Scientist: The target is a putative zinc-finger domain-containing protein from Oceanospirillaceae: MMNCKEATQLLSEKLDRPLATKEKVLLGVHTAICSSCKQFGKQMEDLRTISKHYTKLPDQDDKK

The starting antibody Fv is: VH: QVQLVESGGGVVQPGRSLRLSCAASGFTFSSYFMHWVRQTTGKGLEWVAIIYGSGGGAYYADSVKGRLTISRDNSKNTLYLQMNSLRVEDTALYYCARDLISKSYSDGAMDIWGQGTMVTVSS VL: DIQMTQSPSTLSASVGDRVTITCRASQSVSSELAWYQQKPGKAPNLLIYKASTLQSGVPSRFSGSGSGTEFTLTISSLQPDDFATYYCQQSQDGVTFGQGTRVEIK

Predicted structure:
């Protein structure tokens, strides 16, 4: 069975690569029974979304 | 000896239900992901679903979602496929297959297959 | 959905020939690629997994190569037992099989 360390690593890797078929199933089983890993996954998704929005900085000051 | 034996196939009318069984022996059944795969002369091999060793997670081909359900009873070493709202296009030889165990969670292949059970959906 | 396309669809060959079958994926499947042999009336038999790893008990004349979107199964010297249909299979996104390549006697 996948442990929490392996699950959190996969949740992070999921942001940058598509997970393979068995990886998706294993992660789904783990996050269904471990709320901490489920919340970690949501937080990683939220942080990536926020980071993308800040690449468009609306209030940058111009140099003289 | 490692063996998978499917049963429960038959001839049924469209809209009816059927449950397939796959009896496993010679290995620790609960340790393996298991699959259903079907085959026709027209479409060849078509994957249906995969289920985790505990039975706690499954994944389906889009063509069967909502109608076919994979399940397992590890106390009976048996894999199931519940088939509802059957259509003519579900006509196929249905195999159960064992996924291999590897060092990576990503490696996927089916190293042991049963002989298949035939499902014919016709009026 | 990842489509797997094999070429050729049918191949005529003689005993002793070097046979090459190609499998192409519509998008990258990394190395999540297996090859199967199937004879009439029998279930598929696993030959190769992880693109190039030979399954236990499979003769060494079989080999696999490739990654990403293009993969090759090679039989270095075709034997009478090798006349069969061959399928590739990806497991990166769901599971999808190629349409098959039938190897028959010339």
């Amino acid at each position: 069975m996948m442990n929490c360390k392996e699950a959190t690593q996969l949740l992070s890797e999921k942001l940058d690569r598509p997970l393979a078929t068995k990886e998706k199933v294993l992660l789904g089983v783990h996050t269904a029974i471990c709320s901490s890993c489920k919340q970690f996954g949501k937080q990683m998704e939220d942080l990536r979304t926020i980071s993308k929005h800040y690449t468009k900085l609306p209030d940058q000051d111009d140099k003289k | 000896q490692v063996q998978l034996v499917e049963s429960g196939g038959g001839v049924v009318q469209p809209g009816r239900s059927l449950r397939l069984s796959c009896a496993a022996s010679g290995f620790t059944f609960s340790s393996y992901f298991m699959h259903w795969v079907r085959q026709t002369t027209g479409k060849g091999l078509e994957w249906v679903a995969i289920i985790y060793g505990s039975g706690g997670g499954a994944y389906y081909a889009d063509s069967v979602k909502g109608r076919l359900t994979i399940s397992r009873d590890n106390s009976k070493n048996t894999l199931y496929l519940q088939m509802n709202s059957l259509r003519v296009e579900d006509t196929a030889l249905y195999y159960c297959a064992r996924d291999l165990i590897s060092k990576s969670y990503s490696d996927g292949a089916m190293d042991i297959w049963g002989q298949g059970t035939m499902v014919t959906v016709s009026s | 959905d990842i489509q797997m396309t094999q070429s050729p669809s049918t191949l005529s060959a003689s005993v002793g020939d070097r046979v090459t079958i190609t499998c192409r994926a519509s998008q990258s499947v990394s190395s999540e690629l297996a090859w199967y042999q199937q004879k009439p009336g029998k279930a598929p038999n696993l030959l190769i997994y992880k693109a190039s790893t030979l399954q236990s008990g499979v003769p060494s004349r079989f080999s696999g190569s490739g990654s990403g979107t293009e993969f090759t199964l090679t039989i270095s010297s075709l034997q009478p037992d090798d006349f069969a249909t061959y399928y590739c299979q990806q497991s990166q996104d769901g599971v999808t099989f190629g349409q098959g390549t039938r190897v028959e006697i010339k």

Colleague: All the structures and binding outcomes here are computed, not measured.

Scientist: Numbering each chain sequentially, what does VL Asp93 to Gln do in CDR-L3?

Colleague: Predicted binding is reduced. Asp93 forms a salt bridge with target Lys24, which neutral Gln cannot keep. The candidate has no reliable pose, so blaming the lost charge is an inference.

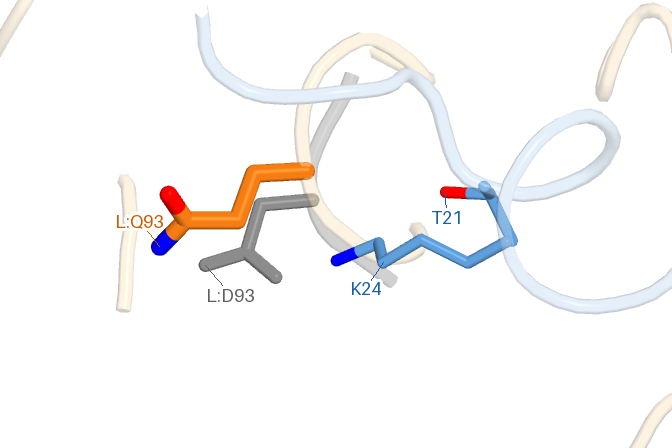
VL Asp93 to Gln near target Thr21 and Lys24, with the old side chain gray, the new one orange and the target blue. These views use one predicted model apiece and draw its polar contacts as dashes; only those that persist from model to model count as bonds in the text.

Scientist: What about VH Asp107 to Trp, in CDR-H3?

Colleague: That reduces predicted binding. The Asp107 backbone hydrogen-bonds to target Lys22, and with Trp no dependable pose emerges. A bulky ring may fit poorly there.

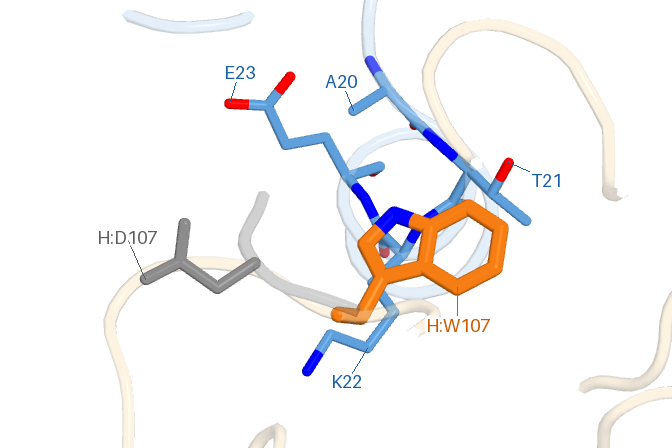
VH Asp107 to Trp beside target Ala20 through Glu23.

Scientist: And VH Tyr59 to Arg in CDR-H2, together with VL Asp93 to Trp?

Colleague: Predicted binding is reduced, and the pose is uncertain. The pair removes both the ring resting on target Thr21 and the salt bridge to Lys24, so either could be responsible.

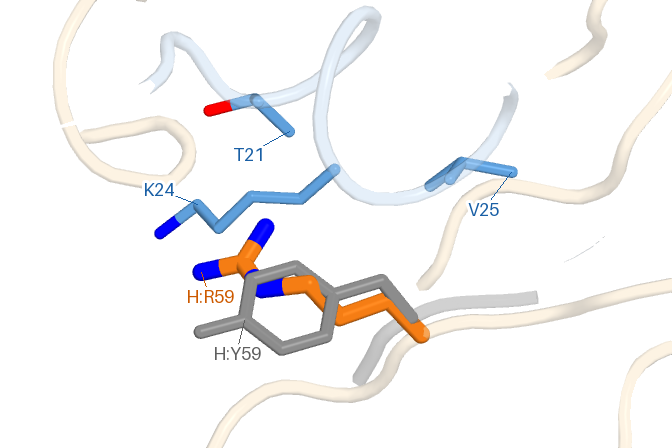
VH Tyr59 to Arg near target Thr21, Lys24 and Val25.

Scientist: How does VH Phe33 to Arg fare in CDR-H1?

Colleague: It lowers predicted binding. Phe33 lies against target Lys22, Val25 and Leu26. Arg cannot be placed reliably, but a positive charge seems ill suited to a lysine and two hydrophobic side chains.

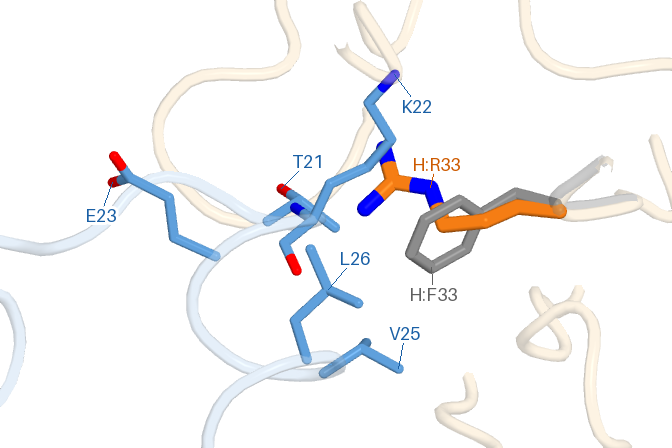
VH Phe33 to Arg with target Lys22, Val25 and Leu26.

Scientist: What comes of VH Asp99 to Gly with VH Ser106 to Thr, both in CDR-H3?

Colleague: Reduced predicted binding, with no settled pose. Asp99 packs against target Lys22 and pairs with its charge, while Ser106 only grazes Ala20 and Glu23. Losing the salt bridge is the likelier cause, though neither mutation appears alone.

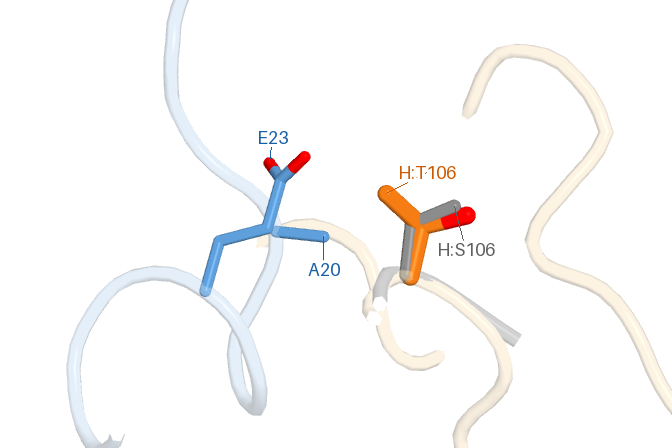
VH Ser106 to Thr near target Ala20 and Glu23.

Scientist: Suppose CDR-H2 takes VH Ile50 to Gly and VH Tyr52 to Gln.

Colleague: Predicted binding falls. Ile50 lightly touches target Thr21, Lys22 and Val25, and Tyr52 covers Leu26 and Val29. The candidate's pose is unclear, but the pair plausibly strips hydrophobic cover from the target helix.

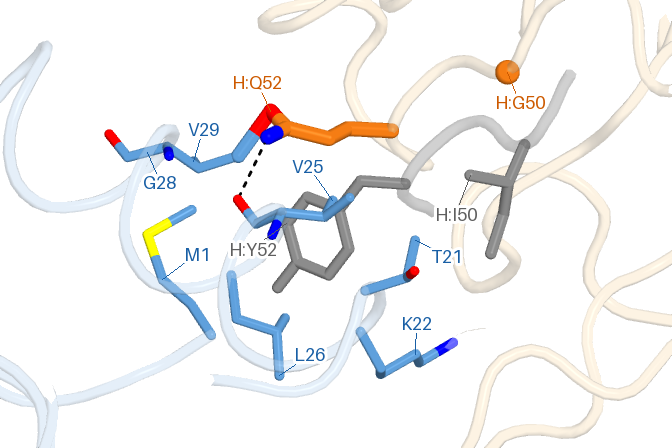
VH Ile50 to Gly and Tyr52 to Gln near target Lys22, Val25, Leu26 and Val29.

Scientist: What about VH Ser54 to Leu in CDR-H2, with VH Tyr105 to Ser in CDR-H3?

Colleague: Predicted binding is improved, and this becomes the current lead. Ser54 has no lasting contact, whereas Leu brushes target Met1. Tyr105 packs against target Met2, Glu23 and Leu26 and hydrogen-bonds to Glu6; Ser merely skims Lys22, Glu23 and Leu26. These contacts don't explain the gain, and neither mutation can take the credit alone.

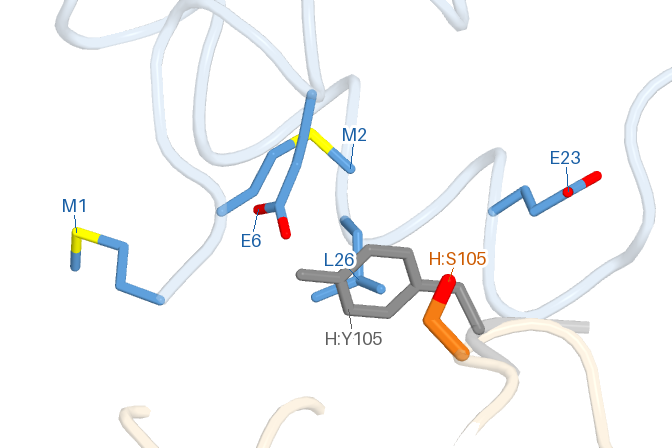
VH Tyr105 to Ser with target Met2, Glu6, Glu23 and Leu26.

Scientist: On that lead, what do VH Tyr59 to Gln, Asp107 to Asn and Gly108 to Asn do?

Colleague: Together they reduce predicted binding. Position 59 shifts from target Thr21 to Val25, Asn107 keeps the backbone bond to Lys22, and Asn108 presses on Lys22 where Gly hardly reaches it. Meanwhile, VL Glu32 loses target Ala20 and VL Ser91 loses its hydrogen bonding to Thr21, which may be the cost.

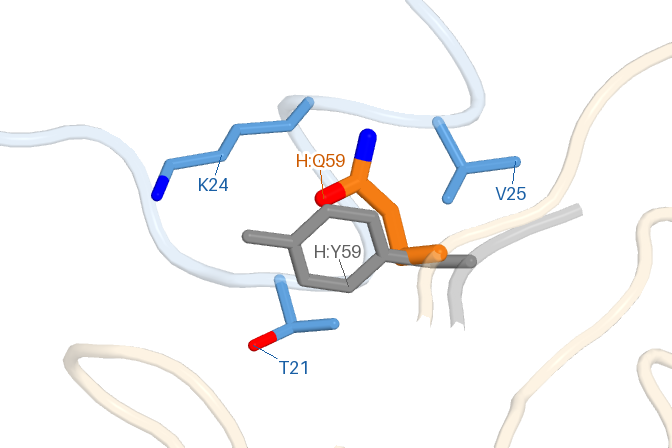
VH Tyr59 to Gln near target Thr21, Lys24 and Val25.

Scientist: And VH Ile101 to His, in CDR-H3?

Colleague: Predicted binding is essentially unchanged, so the lead stays. Neither residue makes steady contact with the target, although VH Ser106 stops packing against target Glu23.

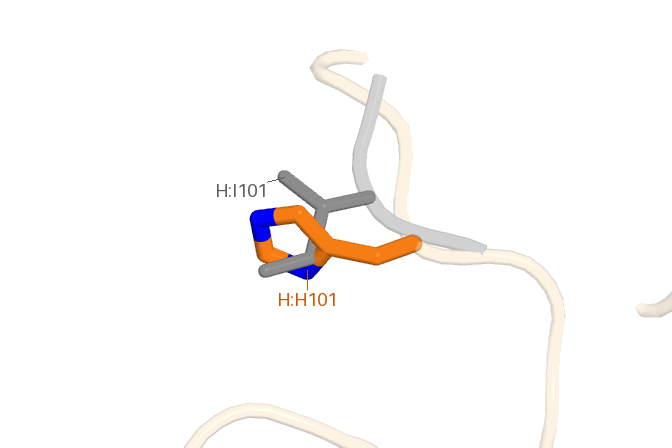
VH Ile101 to His, with no target residue close enough to draw.

Scientist: What if VH Ile101 to His comes with VH Ser104 to Pro and Gly108 to Ala?

Colleague: That combination improves predicted binding, and all three carry forward. Previously out of steady contact, positions 101 and 104 now graze target Lys22 and Leu26 respectively. Ala108 packs against Lys22, which Gly only brushes. Pro and Ala may also stiffen the loop. Since His alone makes little difference, the gain probably needs one or both of them.

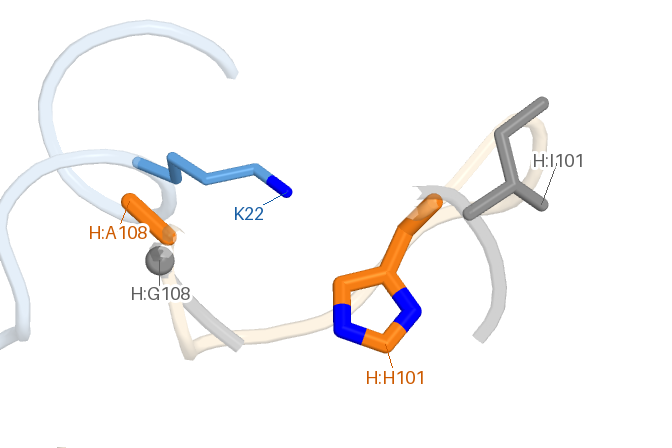
VH Gly108 to Ala and Ile101 to His near target Lys22.

Scientist: What does VH Ala108 to Lys do there?

Colleague: Predicted binding is greatly reduced, and no credible pose remains. Ala's methyl sits against target Lys22, so a long, positive side chain probably brings both crowding and repulsion.

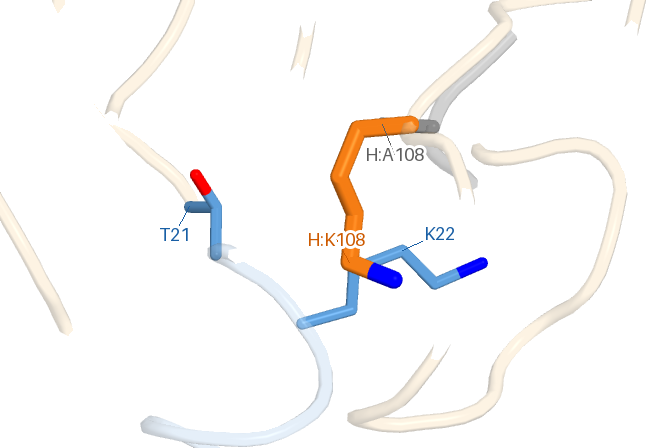
VH Ala108 to Lys beside target Thr21 and Lys22.

Scientist: How about VH Ile50 to Phe?

Colleague: With Phe, predicted binding is improved, giving a new current lead. Ile50 packs against target Lys22 in the previous lead, whereas the ring spans Thr21, Lys22 and Val25, apparently filling the space better. VH Pro104 also settles against target Met2, and VH Ser105 hydrogen-bonds to Lys22. In exchange, VH Asp99 loses its packing with Lys22, VL Glu32 its packing with Ala20, and VL Ser91 its backbone-to-backbone bond with Thr21.

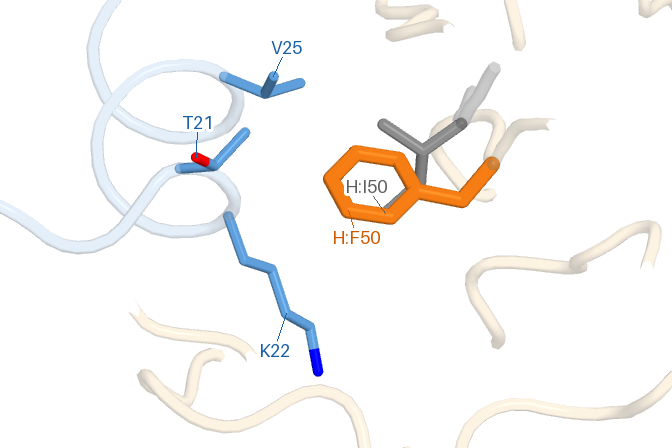
VH Ile50 to Phe with target Thr21, Lys22 and Val25.

Scientist: And VH Phe50 to Tyr, alongside VL Ser91 to Leu in CDR-L3?

Colleague: Predicted binding drops sharply, with no trustworthy pose. Tyr adds a hydroxyl to the ring lying on target Thr21, Lys22 and Val25, while Leu adds bulk where Ser91 skims Ala20 and Thr21. Either might crowd the interface.

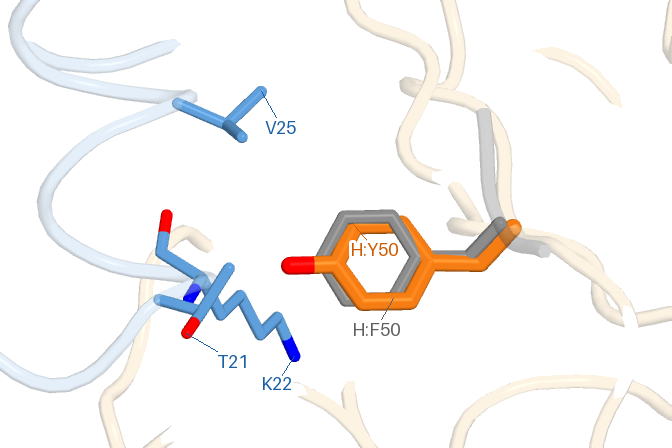
VH Phe50 to Tyr with target Thr21, Lys22 and Val25.

Scientist: What happens with VL Asp93 to Asn?

Colleague: It leaves predicted binding about the same, and Asp stays. Both only graze target Thr21. The starting salt bridge to Lys24 is already absent in the current lead, which may be why losing the charge matters little here, unlike with Gln earlier.

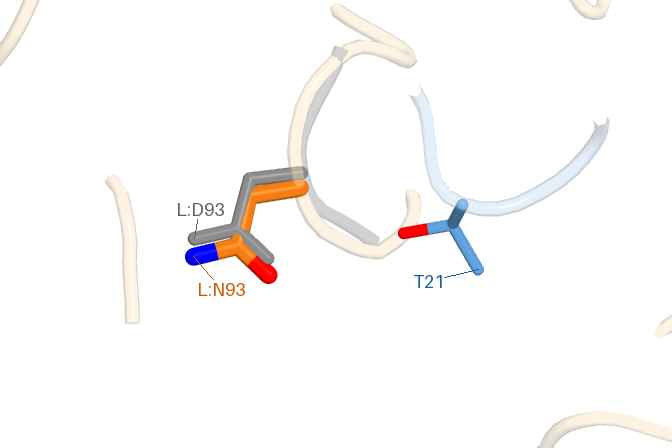
VL Asp93 to Asn near target Thr21.

Scientist: What about VH Phe50 to Arg, Leu54 to Ile and Ser106 to Ala?

Colleague: There is a large reduction in predicted binding, and the pose is unresolved. In the lead, Phe50 covers target Thr21, Lys22 and Val25, Leu54 brushes Met1, and Ser106 rests on Glu23. A positive charge beside Lys22 is the main suspect, but it isn't isolated.

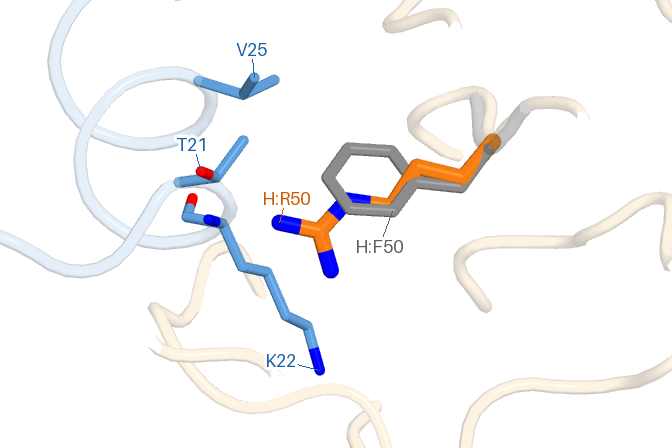
VH Phe50 to Arg with target Thr21, Lys22 and Val25.

Scientist: How does VH Phe33 to Leu compare?

Colleague: Predicted binding is roughly unchanged, so Phe is retained. Leu keeps target Lys22 but gives up Val25 and Leu26. VH Tyr52 seems to compensate, leaving target Val29 to pack against Lys22 and Val25 and hydrogen-bond to the Lys22 backbone. VH Pro104 loses target Met2.

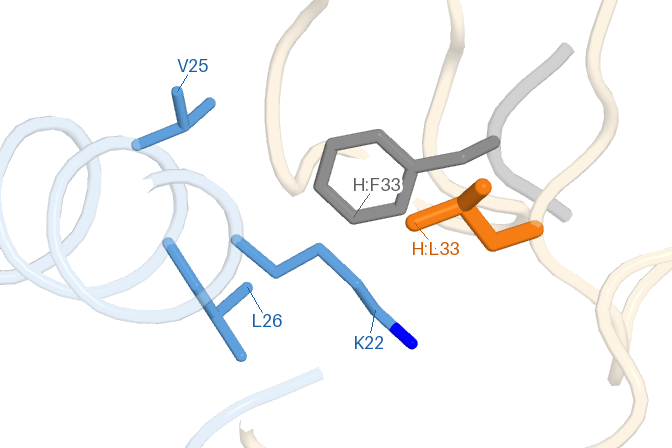
VH Phe33 to Leu with target Lys22, Val25 and Leu26.

Scientist: And VH Tyr59 to Leu?

Colleague: No real change in predicted binding, and the lead stands. Tyr packs against target Thr21, while Leu only skims Thr21 and Val25. Possibly offsetting that, VH Asp99 regains its packing with target Lys22, VL Glu32 with Ala20, and VL Ser91 its backbone bond to Thr21.

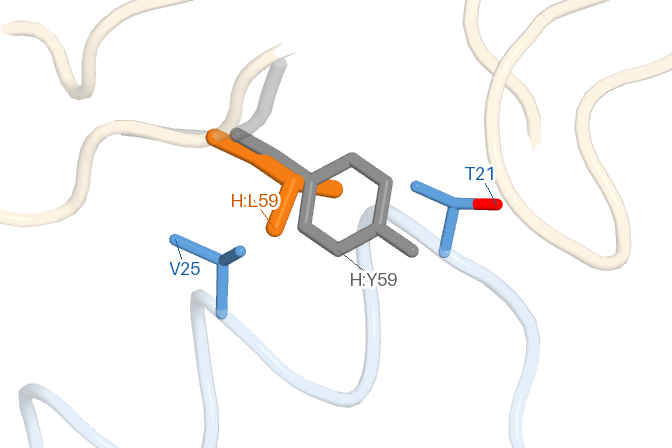
VH Tyr59 to Leu near target Thr21 and Val25.

Scientist: Which design comes out best overall?

Colleague: The one carrying VH Phe50, Leu54, His101, Pro104, Ser105 and Ala108, with VL unaltered. Its predicted binding is greatly improved over the start, though the modelled interface is only moderately certain.

Its sequence is: VH: QVQLVESGGGVVQPGRSLRLSCAASGFTFSSYFMHWVRQTTGKGLEWVAFIYGLGGGAYYADSVKGRLTISRDNSKNTLYLQMNSLRVEDTALYYCARDLHSKPSSDAAMDIWGQGTMVTVSS VL: DIQMTQSPSTLSASVGDRVTITCRASQSVSSELAWYQQKPGKAPNLLIYKASTLQSGVPSRFSGSGSGTEFTLTISSLQPDDFATYYCQQSQDGVTFGQGTRVEIK

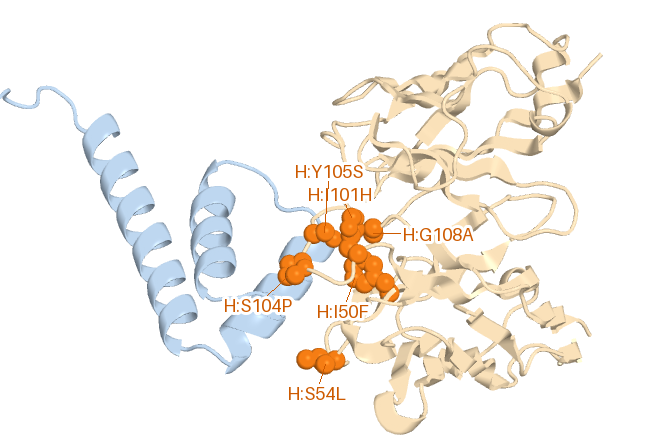
The final complex, with the target pale blue, the binder pale orange and side chains that differ from the start as orange spheres.

Scientist: So what does this target want from a binder?

Colleague: The predictions favor surrounding target Lys22 with an acid at VH Asp99, hydrogen bonds from VH Ser105 and the VH Asp107 backbone, and a small neighbor such as VH Ala108. They favor hydrophobic cover along target Thr21, Val25, Leu26 and Val29, supplied by VH Phe33, Phe50, Tyr52 and Tyr59. Phe outperforms Ile at 50, while Leu is tolerated at 33 or 59. VL Gln92 and Gly94 hold the stretch from target Pro18 to Thr21, largely through hydrogen bonds involving backbone atoms.

They disfavor positive charge near target Lys22, as at VH 33, 108 and probably 50, and a bulky ring at VH 107. Shrinking VH 50 and 52 together also fares poorly.